Client: The target is a glyoxalase-like domain-containing protein from Mycobacteriaceae. Its sequence is: MTFESMGITVDCGAETVDVLAEFWSATLGYVKLLPSLIIDPDGVQPRIAFLAVPEPKTVKNRWHLDLYVDHLDELGAEIDRVTTLGATKVRDYDEVSHGFTNTFAVMLDPAGNEFCVCAPHMPVASPSDG

The starting design is a 72-residue minibinder: SASIRQIINFIENNKNPAAIMAGAFGRYGDDPAALQEFMRKRGVDLNDADFAEFYAALRELHRRVEERKRRQ

Modelled complex:
């Protein structure tokens, strides 16, 4: 037996529901069906709901989204775009892990939820001494 | 809320919910009562204020889907 589908729910303060829905709708190219519910118009990616809860965020999230650009050369422009929409960049990374590039930025959404904007992981070229 | 729960249920119970909603607006957008009845039969039975907001969302969804089609 498997699950029929997946959705994402973001718990947030009542005052931030509208800001988060607008930010994530614009960031992902989603459509707002309700002030607190956004969907992918292409029907590919999971819907996101924003649920008002009384508890404030006090520690970093233990889950976060990784959002991939198509090509490394688009990474800077997409970081700038989501920053204009209301995200905050925390830090950049540009490293190699297990023979692959790992280039991304850690971002915060307007409520301080962590997410990453990532370039595709490319293999590092082999030595030429064959 | 009851409205978000009804819409989530519709989304999770249909294979192509964005396409169904966009198509419904394409067919019934000039007749909001017919659109409301179409959605009510599918478990989305909203009061008038919530339906007005949902109607605007369906119009935008339809616009986005139609724009994608014309660019292909």
């Amino acid at each position: 037996m498997t699950f029929e589908s997946m959705g994402i729910t973001v718990d947030c303060g009542a005052e931030t529901v509208d800001v988060l829905a607008e930010f994530w709708s614009a960031t992902l190219g989603y459509v707002k069906l309700l002030p607190s519910l956004i969907i992918d118009p292409d029907g590919v990616q999971p819907r996101i709901a924003f649920l008002a809860v009384p508890e404030p965020k006090t520690v970093k999230n233990r889950w976060h989204l990784d959002l991939y650009v198509d090509h490394l050369d688009e990474l800077g422009a997409e970081i700038d775009r989501v920053t204009t929409l209301g995200a905050t960049k925390v830090r950049d990374y540009d490293e190699v892990s297990h023979g692959f590039t790992n280039t991304f930025a850690v971002m915060l959404d307007p409520a301080g939820n962590e997410f990453c904007v990532c370039a595709p992981h490319m293999p590092v070229a082999s030595p030429s001494d064959g | 809320s009851a409205s978000i729960r009804q819409i989530i249920n519709f989304i999770e119970n249909n294979k192509n919910p964005a396409a169904i909603m966009a198509g419904a607006f394409g067919r019934y957008g000039d007749d909001p009562a017919a659109l409301q009845e179409f959605m009510r039969k599918r478990g989305v039975d909203l009061n008038d204020a919530d339906f007005a907001e949902f109607y605007a969302a369906l119009r935008e969804l339809h616009r986005r889907v139609e724009e994608r089609k014309r660019r292909q």

What is the site like?

Consultant: Target strands present hydrophobic V31, L33, L34, L37 and I39, bordered by loops carrying P41, D42 and R47. All structures and outcomes here come from computed models and comparisons of their interfaces, not from measurement. Each design is compared with the reference, the best so far, and its changes carry forward only if it improves on it.

Client: What does A57V, in binder helix 4, do to the interaction?

Consultant: It is predicted to loosen it greatly. A57 rests against target L33, whereas with valine the binder cannot be placed reliably. There is probably too little room for a branched side chain.

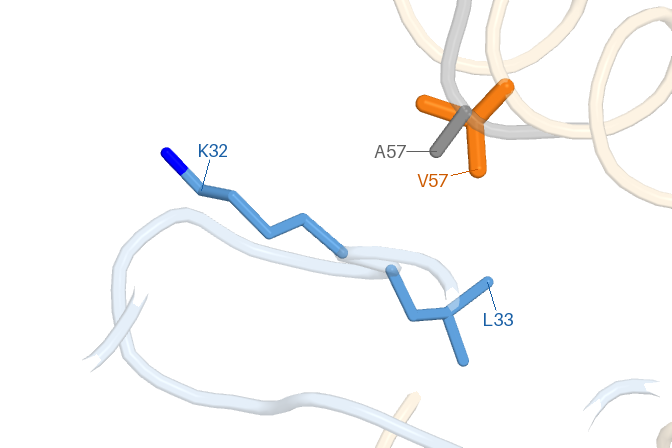
A57V beside target K32 and L33, with the old side chain gray, the new one orange and target residues blue. Throughout, dashed lines are the polar contacts of just the one model drawn; some don't hold up in repeat predictions, and the text doesn't count them.

Client: Does the design with E53Y and R64D, both in helix 4, bind more tightly than the reference?

Consultant: No, about as tightly in the prediction. E53 only grazes target P35, while tyrosine lies along K32 through P35. Aspartate gives up R64's hydrogen bond to the target G29 backbone and most of its contact with P41. A gain may offset a loss.

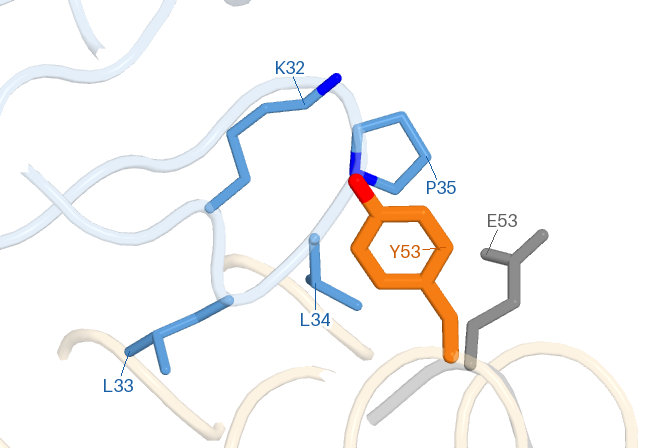
E53Y with target K32, L33, L34 and P35.

Client: Is I7V, in helix 1, better, worse or a tie?

Consultant: Better, as modelled, and it becomes the reference. Both side chains meet target L34 and L37, so the contacts don't explain the gain. Valine, one carbon smaller, may fit those leucines more comfortably.

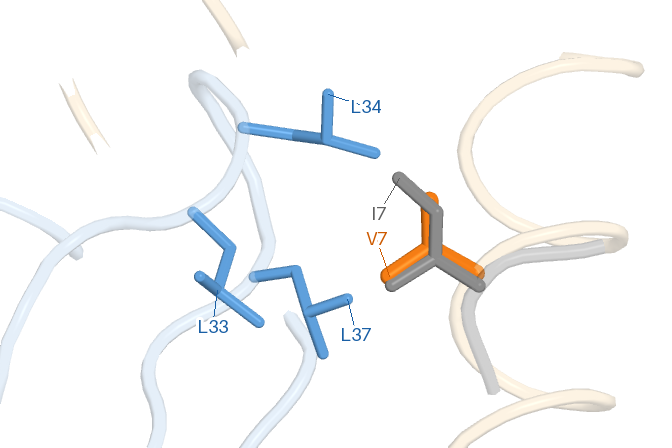
I7V with target L33, L34 and L37.

Client: How does R68H, late in helix 4, affect the interaction?

Consultant: The predicted interaction holds. Histidine still touches target D42 but loses arginine's salt bridge, while binder V65 gains contact with target P41. The bridge appears dispensable.

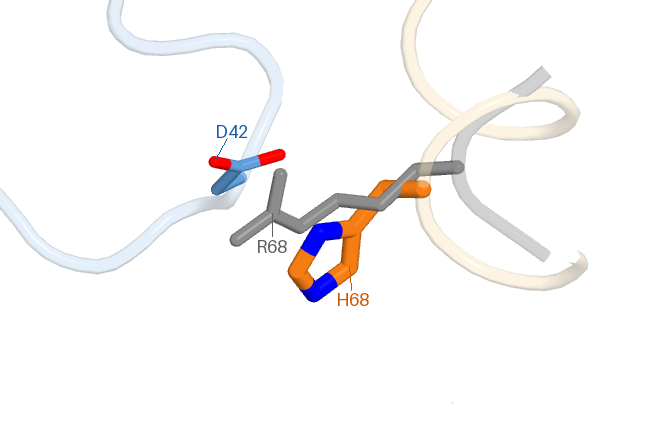
R68H beside target D42.

Client: Do I4N and I11W together, in helix 1, give tighter binding?

Consultant: No, far weaker binding is expected. I4 touches target L34, S36 and L37; asparagine keeps L34 and hydrogen-bonds to S36 but loses L37. I11 meets target I39, and tryptophan reaches L33 and R47 too. Binder E12 loses its hydrogen bond to target S5, and binder A18 leaves P41. Added polarity or bulk could be unsettling the interface.

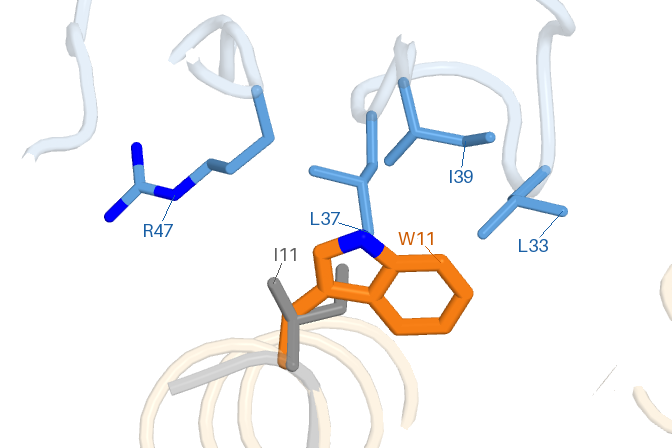
I11W among target L33, L37, I39 and R47.

Client: How would you rate R68G?

Consultant: Better in the prediction, so it is kept. Glycine gives up the salt bridge to target D42 and has no lasting contact, but binder R64 gains target V31 and binder V65 gains P41. The helix may settle differently.

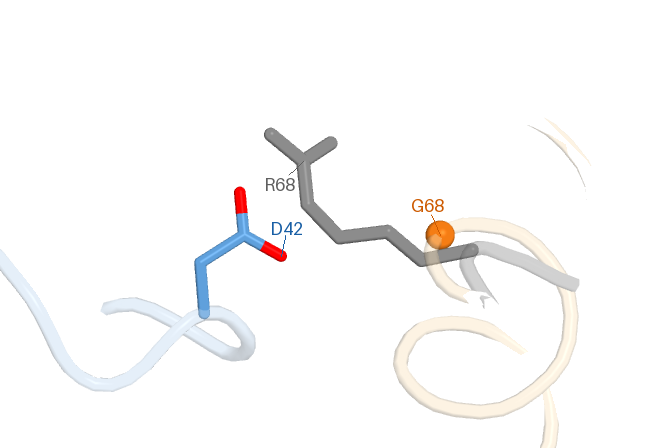
R68G beside target D42.

Client: What does M21F, in helix 2, do?

Consultant: It loosens the modelled interaction. Either residue contacts target L33, which binder F54 now also meets. Flexible methionine may follow that surface better than a rigid ring does.

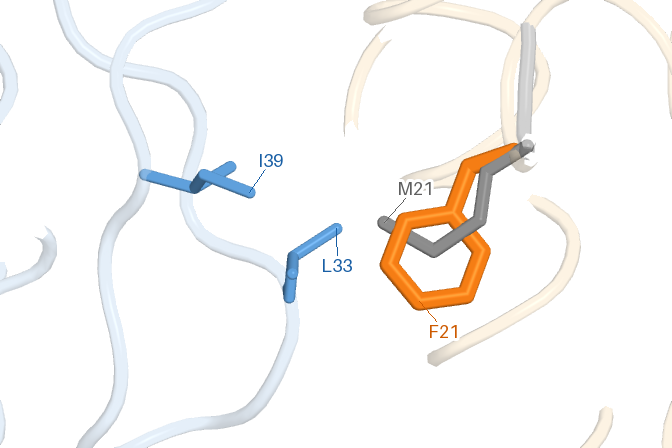
M21F with target L33 and I39.

Client: Does L58G, in helix 4, tighten binding?

Consultant: No, predicted binding is much weaker. L58 only brushes target L33, yet with glycine no dependable arrangement of the complex emerges. Leucine may support the binder's own fold.

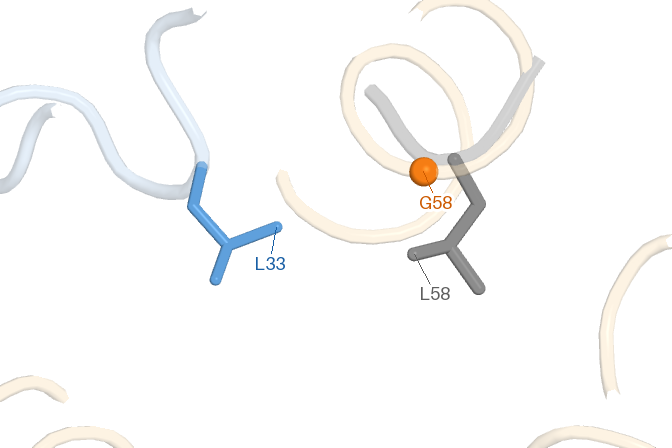
L58G near target L33.

Client: Better, worse or a tie for F54L with V65A, both in helix 4?

Consultant: Worse, as computed. F54 lightly touches target L33 and L34, and leucine retains only L33. Alanine loses V65's contact with target P41. Although binder I11 gains L33, the smaller side chains probably cover less hydrophobic surface; either change could be responsible.

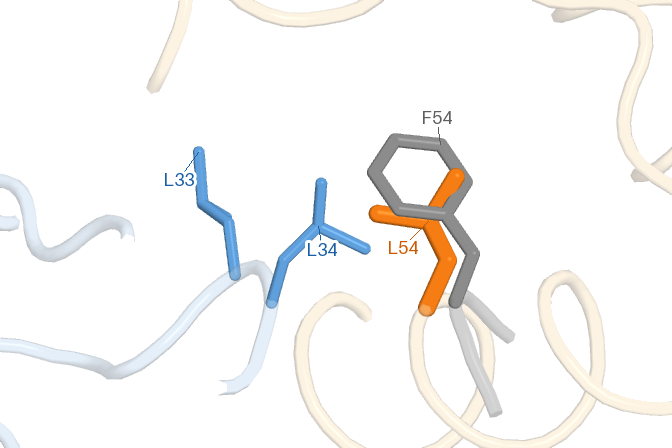
F54L with target L33 and L34.

Client: What happens to the interaction with I11F and L61I?

Consultant: It is predicted to loosen sharply. In the reference, I11 skims target L33, L37, I39 and R47, while L61, in helix 4, sits against V31, I39 and P41. With both changes, the binder's placement is uncertain. The larger ring or isoleucine's branching near the backbone might fit poorly.

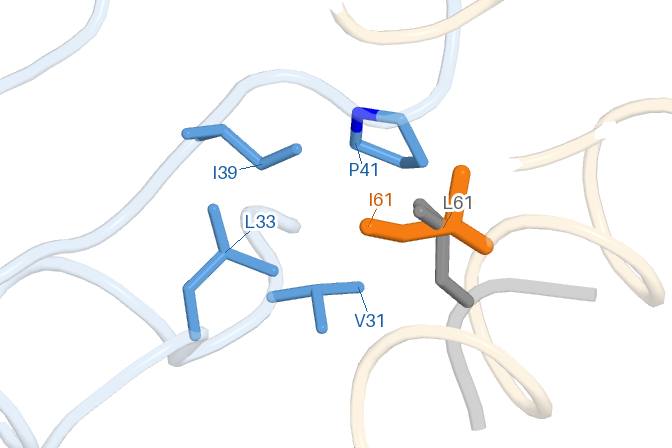
L61I with target V31, L33, I39 and P41.

Client: Does the A57W design bind more tightly?

Consultant: No, far less tightly by prediction. Alanine's contact with target L33 gives way to a complex with no trustworthy geometry. As with valine, crowding is the likely cause.

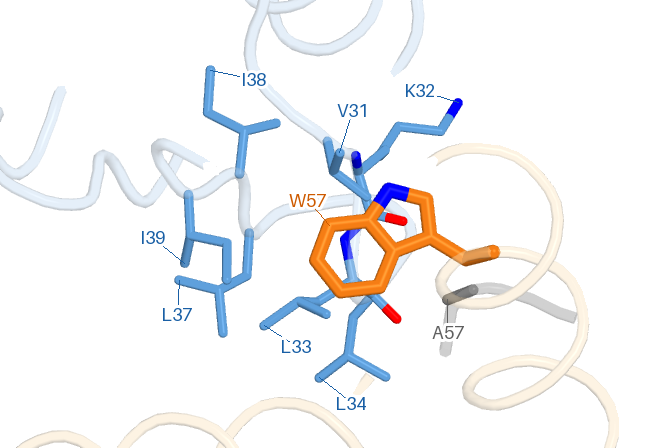
A57W laid onto the reference's pose, with target V31 through L34 and L37 through I39.

Client: Where does I4L with A57G rank?

Consultant: It is computed to be better, and both changes carry forward. L4 keeps target L37 but drops L34 and S36, and G57 only skims V31, K32 and L33. Binder F54 gains target L33, while binder V65 leaves P41. Glycine may allow a closer approach, but neither change can be credited alone.

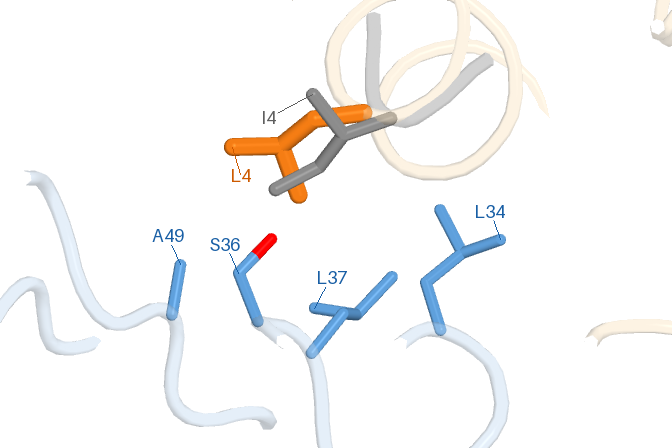
I4L with target L34, S36, L37 and A49.

Client: What does restoring arginine with G68R do?

Consultant: Nothing notable; the modelled interaction holds, and glycine stays. Arginine recovers the salt bridge to target D42, which glycine cannot make, without benefit. The contacts don't explain why glycine's earlier advantage is absent here.

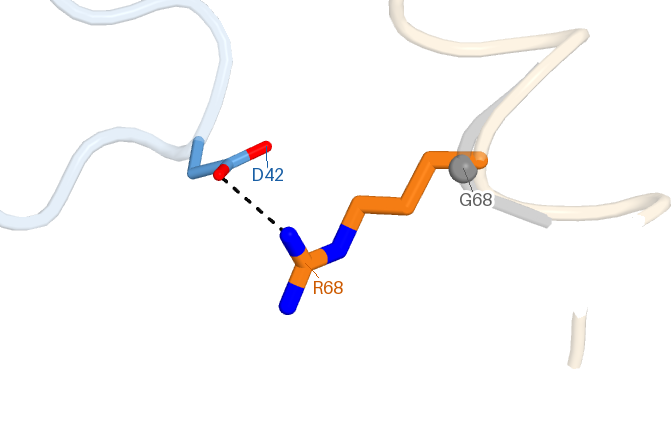
G68R beside target D42.

Client: Is binding tighter with R64M?

Consultant: No, it is expected to be weaker. Methionine touches target V31 and keeps P41, but cannot donate arginine's hydrogen bond to the G29 backbone. That bond probably matters, and E53Y may have masked its loss in the R64D design.

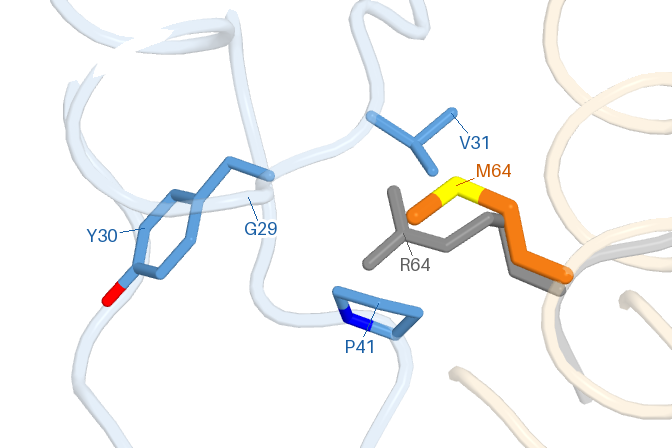
R64M with target G29, Y30, V31 and P41.

Client: What is the verdict on L46F, in a binder loop, with L61V?

Consultant: Far worse in the prediction. Position 46 grazes target L34 either way, while valine keeps L61's contact with V31 but loses P41. Binder L4 and D50 gain target L34, and binder E53 forms a salt bridge with K32. Valine's shorter reach is a plausible cause, though it isn't isolated.

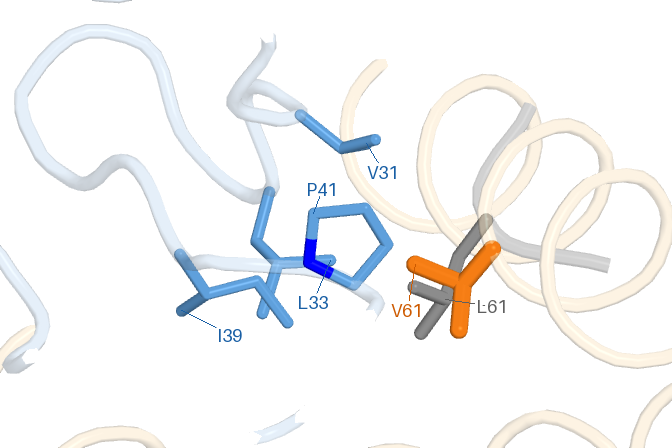
L61V with target V31, L33, I39 and P41.

Client: How do A18V, in helix 2, and E53D affect the interaction?

Consultant: They are predicted to tighten it, and both join the reference. Valine keeps alanine's contact with target P41 and adds I39. Aspartate meets P35 just as glutamate does, and binder V7 gains target L33. Fuller hydrophobic coverage may help, but the credit belongs to the pair.

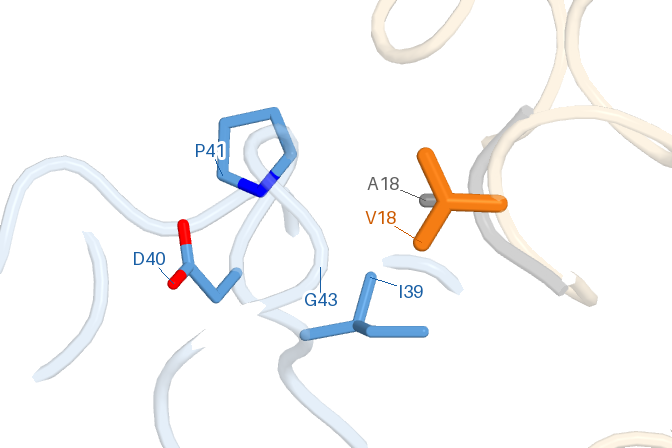
A18V with target I39, D40, P41 and G43.

Client: Does D53E with L58F bind more tightly?

Consultant: No, much less tightly, as modelled. Position 53 keeps target P35, but phenylalanine loses L58's faint contact with L33. Binder V7 leaves target L33 and binder R64 leaves V31, although binder L4 gains L34. The ring may distort the helical bundle, with the reversal at 53 possibly contributing.

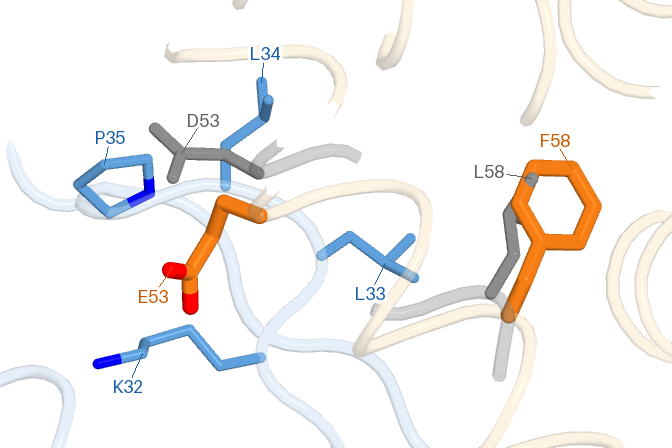
D53E and L58F with target K32, L33, L34 and P35.

Client: Is L61D better, worse or a tie?

Consultant: Far worse, by prediction. Leucine covers target V31 and P41, whereas aspartate leaves the binder without a credible position. Burying a charge against those nonpolar residues is probably costly.

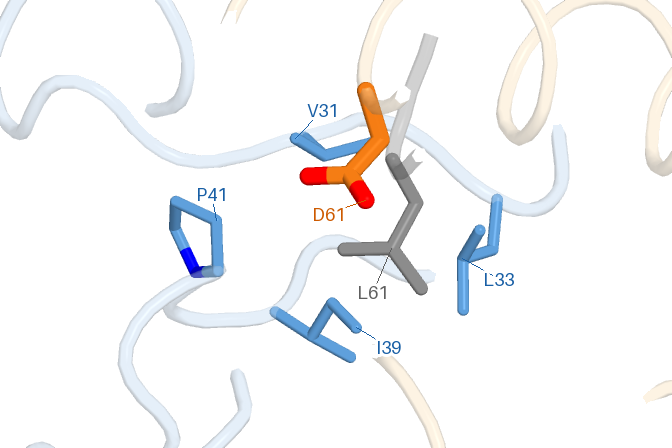
L61D with target V31, L33, I39 and P41.

Client: What does E60D, in helix 4, do?

Consultant: The computed interaction stays about the same, so E60 remains. Glutamate lies against target V31 and the shorter aspartate scarcely reaches it, suggesting that this contact contributes little.

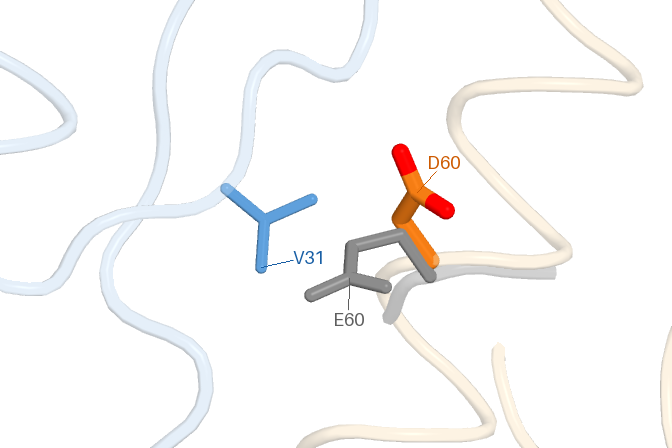
E60D beside target V31.

Client: Which design is best overall?

Consultant: The one carrying I4L, I7V, A18V, E53D, A57G and R68G. It is predicted to be far better than the start, with a confidently modelled interface. Its sequence is: SASLRQVINFIENNKNPVAIMAGAFGRYGDDPAALQEFMRKRGVDLNDADFADFYAGLRELHRRVEEGKRRQ

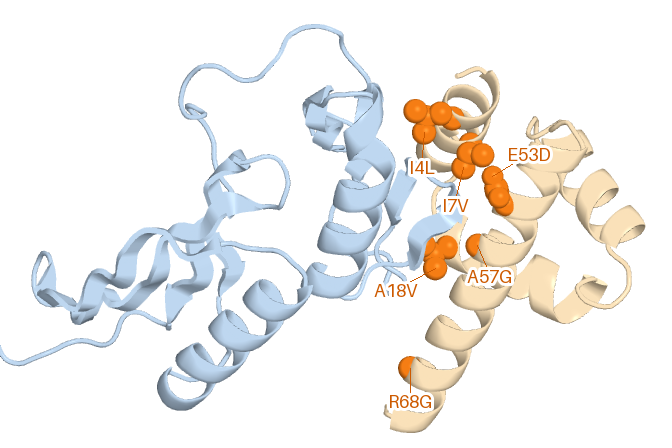
The final complex, with the target pale blue, the binder pale orange and side chains that differ from the start as orange spheres.

Client: So what does this target want from a binder?

Consultant: The predictions favor closely fitted hydrophobic side chains over its strands. Binder L4, V7 and I8 cover target L37; binder V7, M21 and F54 meet L33; and binder I11 and V18 meet I39. Leucine at binder position 61 spans target V31 and P41, and every design replacing it fares far worse. At the edges, binder R64 hydrogen-bonds to the target G29 backbone, and binder E12, never varied, pairs with target S5 and R47.

They also favor a tiny residue at binder position 57 and leucine at 58, while 60 tolerates a shorter acid and 68 needs no salt bridge. They argue against bulk at 57, a charge at 61, phenylalanine at 21 and methionine at 64. Aromatic rings at 11 and 58 look risky too, although those appear only in paired changes.